A protein surface that mixes exposed leucines with charges of both signs poses an awkward chemical problem. A binder has to cover the nonpolar side chains while giving the neighboring acids and bases something in return for the water they lose. Here that surface belongs to the restriction endonuclease type IV Mrr domain-containing protein from Roseiflexus, and the partner is a 65-residue minibinder. Every structure and outcome below comes from a computer's prediction of the interface, and none from an experiment.

Target sequence: MVKRSKPPDFERMAREAGYRITGIEQLRSNRWLLTLSDGNGRTVLVLAQARSLIGSADVQDLWELVRLRNPATGILLALDGSFSPTAHHTCAELRDQRLHLCTSLPSAAISAVEQSSANGAFASSR

Starting binder sequence: HYAIYQKYRRRFLRLQRRYGRRIEAAAQAEDPEQGEEDAENASDMLQLLLRDLMQNYPRALRAHA

A target helix displays the acids D58, D61 and E64, the leucines L65 and L68, and the bases R67 and R69. Nearby strands supply E25, L27, R28 and R31, and a loop supplies R51. The binder's first helix faces the acids with R18, Y19 and R22. Its second lays M45, L48, L49 and L53 over the leucines, flanked by polar residues. The binder has an R51 of its own, paired with target E25. This starting design serves as the current lead until another overtakes it.

We begin with L to H at position 15, in the binder's first helix. Predicted affinity decreases sharply. Both side chains only graze target E64, but the second helix suffers: binder N41 loses its hydrogen bond to target R28, and binder L48 and L49 lose contact with target L65. The leucine may help position the helices in a way that a polar ring cannot.

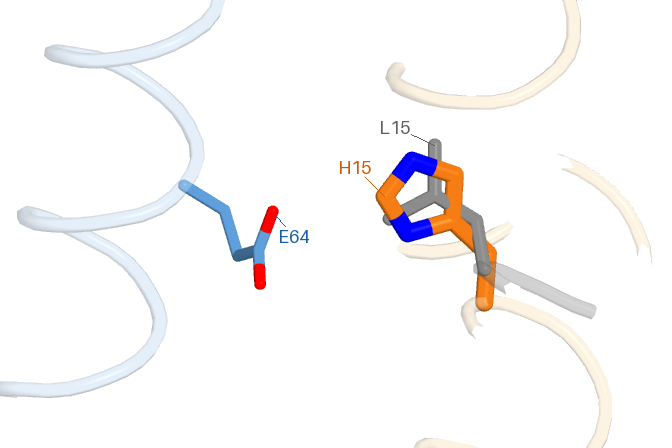
L to H at position 15 beside target E64, with the old side chain in gray, the new one in orange and the target in blue. These views use one predicted model apiece and draw its polar contacts as dashes; only those that persist from model to model count as bonds in the text.

The next design combines L to Y at position 15, Y to V at 19, R to E at 22 and M to E at 45. It is a far poorer predicted binder, and cannot be placed reliably on the target. The original Y19, R22 and M45 all meet target D61. Putting two glutamates near that acid could be repulsive, though no edit can be blamed individually.

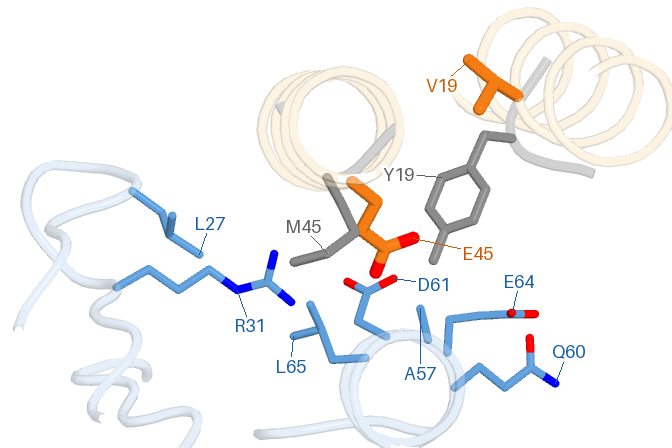
M to E at 45 and Y to V at 19, laid onto the earlier pose, with target residues including D61, E64 and L65.

With N to Q at position 41, in the second helix, predicted binding is improved. The asparagine makes a hydrogen bond to target R28. The glutamine instead lies against target R28 and R31 and forms hydrogen bonds with target R51 and D58. An amide can both donate and accept, and the extra methylene probably brings it within reach of these oppositely charged partners. Although binder E37 loses a hydrogen bond to target N30 and binder E40 fits less closely against R28, this becomes the current lead, and Q41 is carried forward.

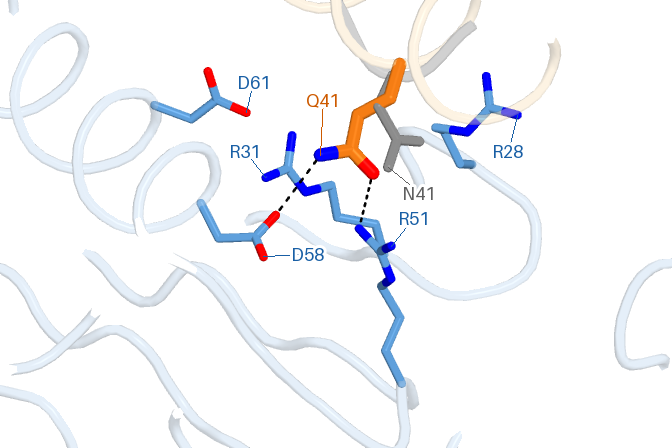
N to Q at position 41, among target R28, R31, R51, D58 and D61.

Changing L to A at position 15 is predicted to be deleterious. In the current lead the leucine rests against target E64, whereas alanine makes no lasting contact, and a new hydrogen bond from binder Q41 to target D61 does not compensate. Taken with the histidine result, this suggests a need for both nonpolar character and bulk.

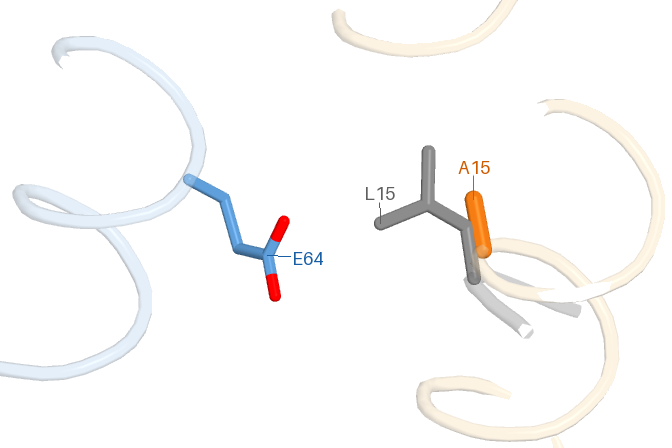
L to A at position 15, next to target E64.

R to V at position 18 leaves predicted binding essentially unchanged. The arginine's salt bridge to target E64 disappears, and valine only brushes target Q60. Binder R14 also pairs with E64 in the current lead, which may make this bridge expendable. A tie does not replace the lead, so R18 stays.

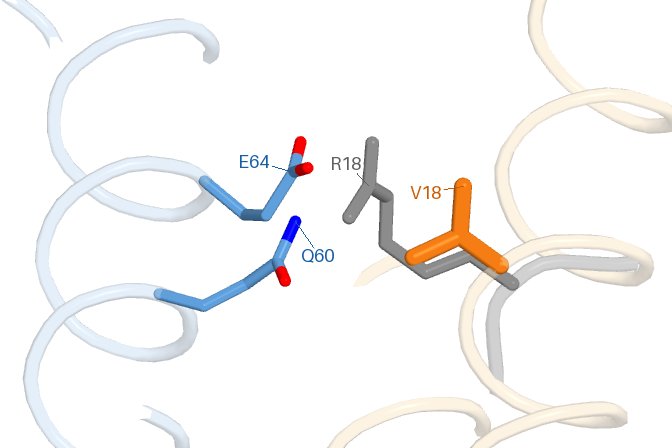
R to V at position 18, with target Q60 and E64.

Now take L to W at position 49, in the second helix. This design comes out far behind in the prediction. The leucine nestles among target E64, L65 and L68, while the tryptophan version has no dependable bound arrangement. Hydrophobicity alone is apparently insufficient, and the broad, rigid indole may not fit the space.

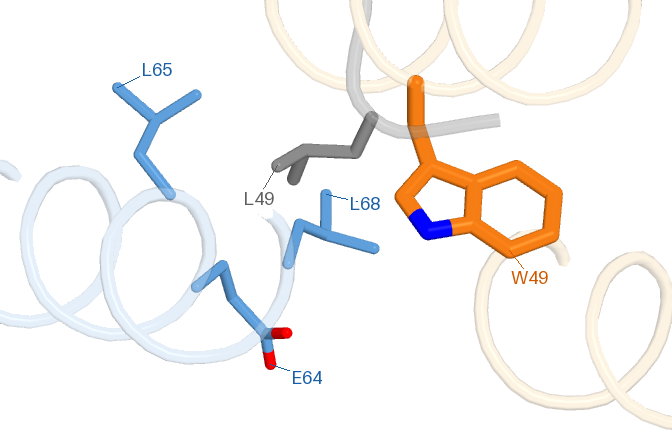
L to W at position 49, with target E64, L65 and L68.

Another design edits L to M at position 49, R to Q at 51, D to E at 52 and L to F at 53. Predicted affinity falls steeply. Binder M49 keeps target E64 but loses L65 and L68, Q51 gives up the bridge to target E25, and F53 no longer holds L68. Binder E52 preserves the salt bridge to target R69. Uncovering the target leucines is a plausible cause, but the edits cannot be separated.

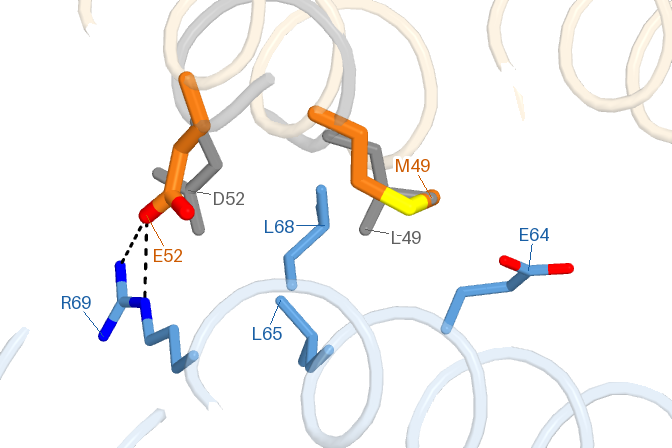
L to M at 49 and D to E at 52, with target E64, L65, L68 and R69.

Consider E to Q at position 40, D to G at 44, L to K at 48 and L to W at 49. Predicted binding is greatly reduced. The first two edits remove salt bridges to target R28. Binder K48 pairs with target E25 but brings positive charge near target R69, and W49 misses target L65. Gains elsewhere, including a bridge from binder R11 to target E64, do not rescue it. Tryptophan at 49 is already costly alone, so this says little about the other edits.

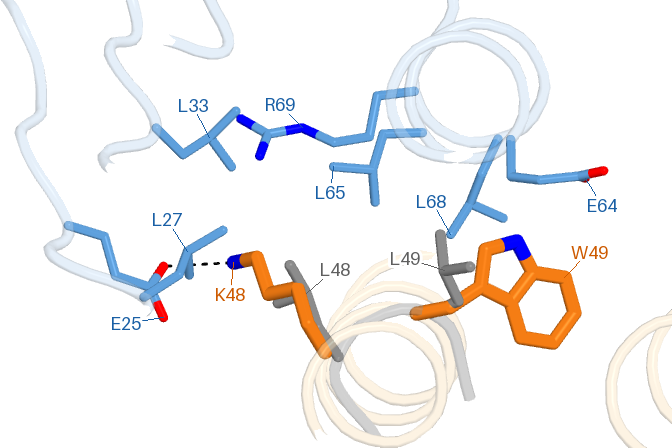
L to K at 48 and L to W at 49, with target residues including E25, L27, L65 and R69.

R to K at position 14, in the first helix, is predicted to be neutral. The arginine bridges to target E64 but also sits near the positive R67, and the lysine engages neither steadily. Losing an attraction and a repulsion together may roughly cancel.

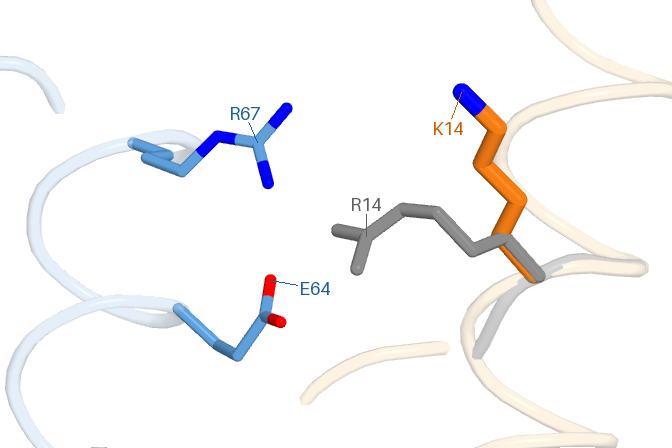
R to K at position 14, near target E64 and R67.

After L to Y at position 48, the design comes out level in the prediction. Leucine touches target L27. Tyrosine spreads across target E25, L27, L33 and L65 and makes hydrogen bonds to E25 and R69. There is evidently room for a ring, but the richer contacts bring no clear gain, perhaps because burying polar groups has its own price.

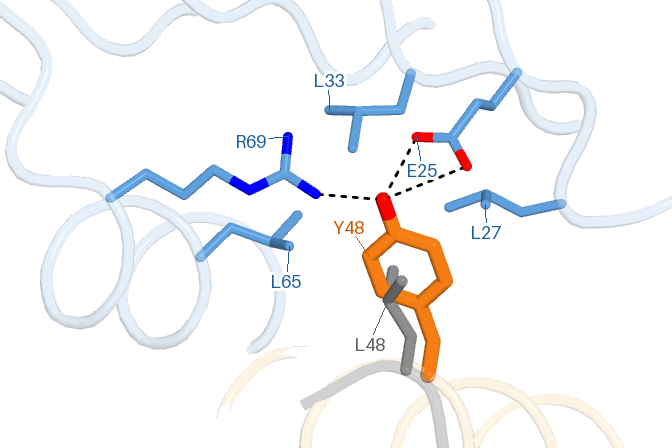
L to Y at position 48, with target E25, L27, L33, L65 and R69.

Next come R to M at position 18, Y to T at 19, D to G at 38 and L to A at 48. The combination is predicted to be strongly deleterious, leaving the binder's placement uncertain. It removes side chains that meet target E64, D61, R51 and L27, spanning much of the site, and glycine may also loosen the second helix.

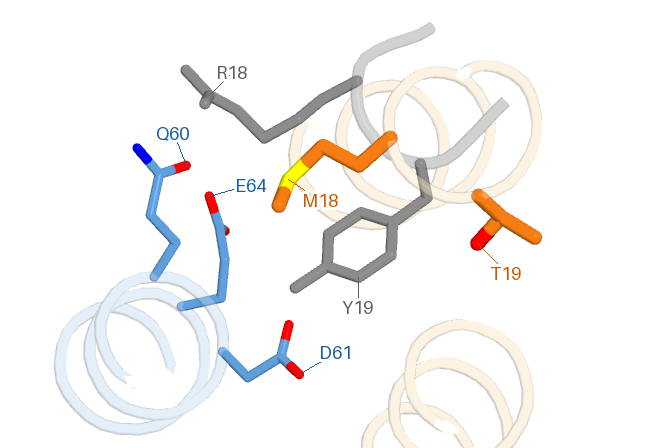
R to M at 18 and Y to T at 19, with target Q60, D61 and E64.

On its own, R to M at position 18 makes no appreciable difference to predicted affinity. Methionine trades the salt bridge with target E64 for contact along Q60 and E64. As with valine, the charge seems dispensable, so the previous design's loss probably depends on its other edits.

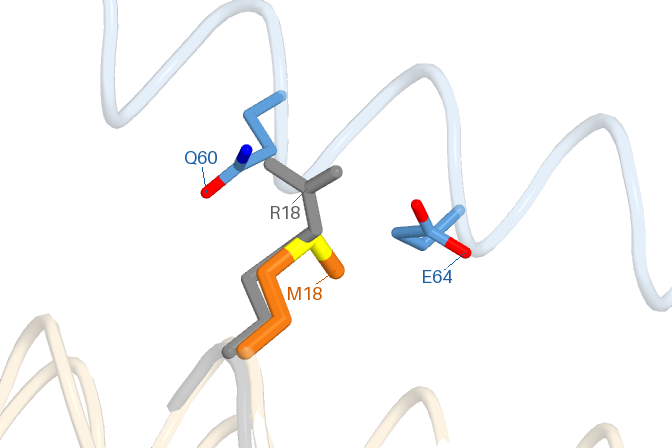
R to M at position 18, beside target Q60 and E64.

With N to H at position 56, predicted binding stays about the same. Both side chains only skim target L68, consistent with a position at the rim of the interface.

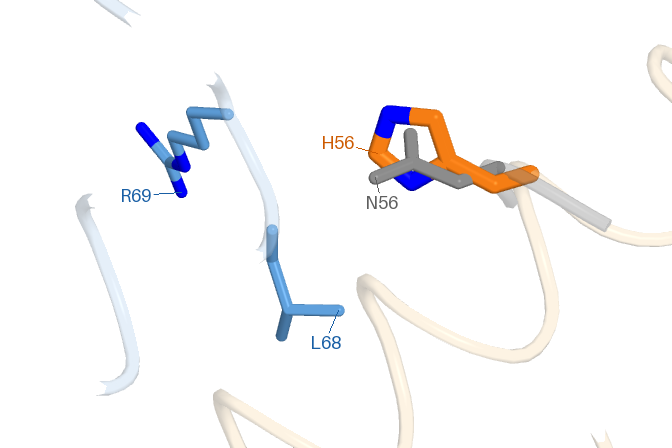
N to H at position 56, near target L68 and R69.

The edit D to Q at position 52 is neutral in the prediction. Aspartate forms a salt bridge with target R69. Glutamine makes a hydrogen bond to it instead and leans against both L68 and R69. The added contact may offset the lost charge pairing, so an acid appears optional here.

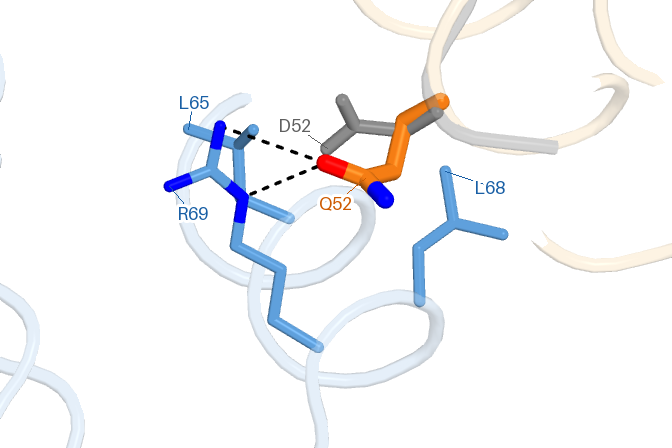
D to Q at position 52, with target L65, L68 and R69.

Y to R at position 19 gives a much poorer predicted binder. The tyrosine makes a hydrogen bond to target D61 and lies across D61 and E64. Arginine, despite its complementary charge, settles on neither. Binder R22 also loses contact with target A57, and binder Q41 its hydrogen bond to target R51, while new contacts from binder R11 and E37 fail to compensate. The rigid ring probably holds its hydroxyl in place in a way a flexible cation cannot imitate.

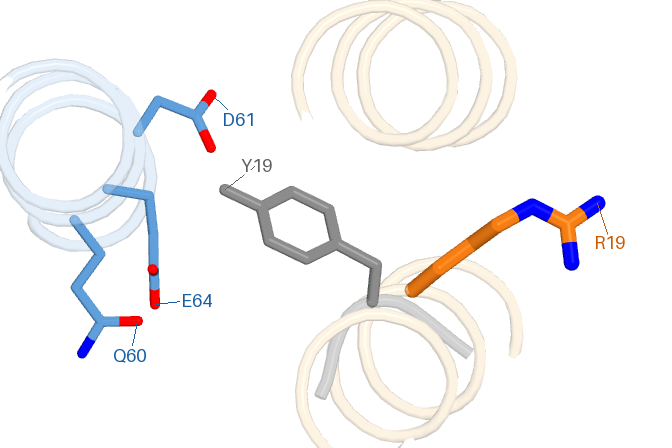
Y to R at position 19, with target Q60, D61 and E64.

The following design brings together R to Q at position 11, R to V at 18, E to R at 24 and D to I at 52. Predicted affinity increases. Binder I52 exchanges the salt bridge for nonpolar contact with target L68 and R69, while binder L53 lets go of L68. The edits at 11 and 18 remove positive charges near target R67, though V18 also forfeits the bridge to E64. Position 24 has no persistent contact before or after. Better coverage of L68 and less repulsion are both plausible, but no single edit can take the credit. All four are carried forward as the current lead.

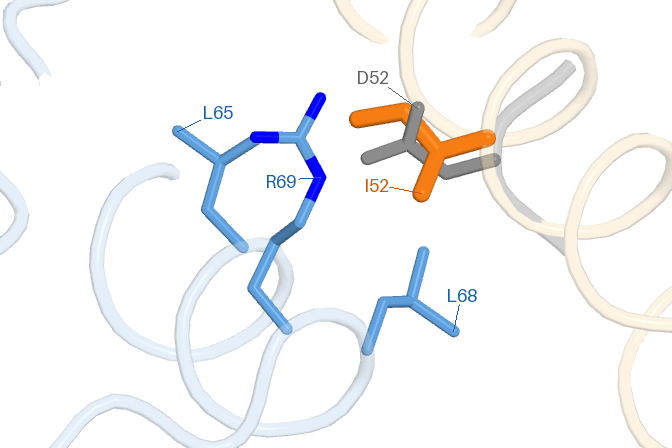
D to I at position 52, with target L65, L68 and R69.

On this background, take Q to K at position 11, M to Y at 45, L to F at 49 and R to H at 51. The design comes out behind in the prediction. Binder F49 keeps the leucine's partners, but Y45 trades target L65 for L27 and L47 while retaining D61. Binder H51 loses the bridge to target E25, and K11 makes no stable contact. Binder L53 regains target L68, yet binder L15 and R22 slip from target E64 and A57. The larger rings may shift the binder, although the lost bridge could matter too.

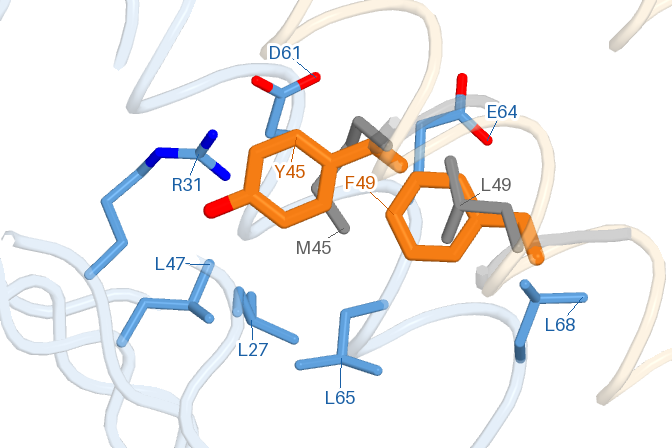
L to F at 49 and M to Y at 45, with target residues including L27, L47, D61, L65 and L68.

Y to H at position 2, near the binder's N terminus, leaves predicted affinity about where it is. Neither residue engages the target, so little change is to be expected.

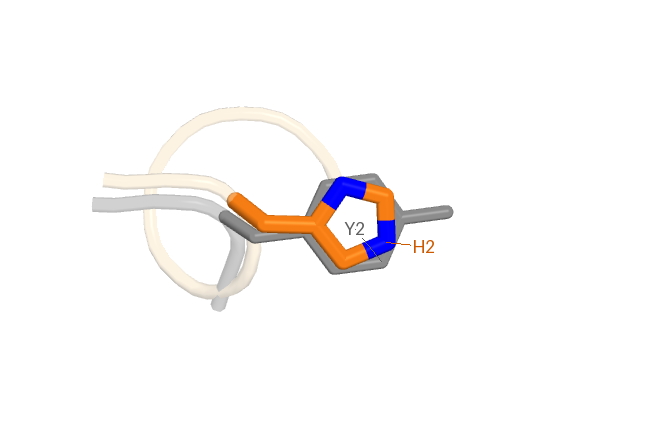
Y to H at position 2, with no target residue close enough to draw.

For Q to T at position 34, in the second helix, predicted binding is again unchanged. The glutamine only glances off target R51, and losing so slight a contact seems to cost nothing.

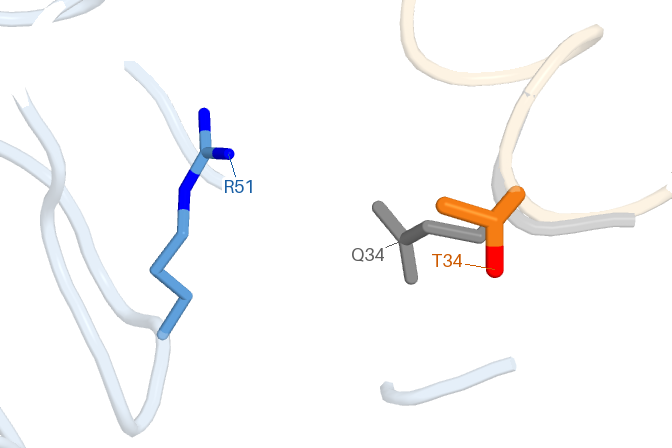
Q to T at position 34, with target R51.

The best design overall therefore carries N to Q at position 41, together with R to Q at 11, R to V at 18, E to R at 24 and D to I at 52. It is a far better predicted binder than the starting design, and its interface is modelled with confidence.

Final binder sequence: HYAIYQKYRRQFLRLQRVYGRRIRAAAQAEDPEQGEEDAEQASDMLQLLLRILMQNYPRALRAHA

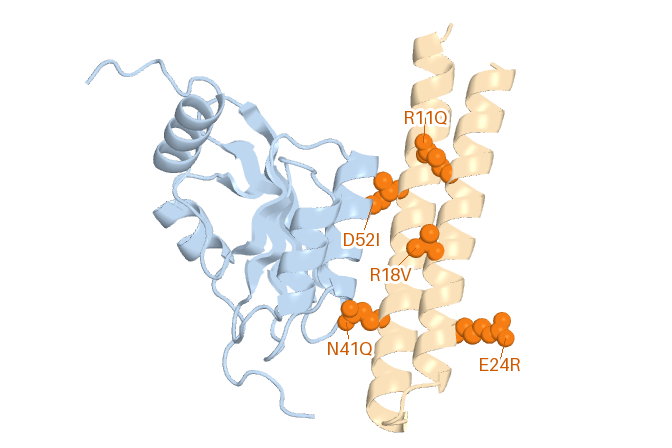
The whole final complex, with the target in pale blue, the binder in pale orange and the side chains that differ from the start as orange spheres.

For this target, the predictions favor a nonpolar center with well-placed polar groups around it. Binder M45, L48, L49 and I52 cover target L27, L65 and L68. Leucine is favored at 49, whereas 48 also accepts tyrosine and 52 needs no charge. On the first helix, the predictions favor leucine at 15 against target E64, and tyrosine at 19 to donate a hydrogen bond to target D61. At 41 they favor glutamine, long enough to reach both target R51 and D58, and the only edit shown to help on its own.

The best design also keeps binder R22 against target D61, binder R51 against target E25, and binder acids at 37, 38, 40 and 44 facing target R28 and R51, though none of these is tested alone. Positions 2, 14, 18, 34 and 56 tolerate the replacements tried. The predictions argue against tryptophan at 49, arginine at 19, and a small or polar residue at 15, and less directly against acids facing target D61. At this site, a side chain's fit and reach appear to count for more than simply offering the opposite charge.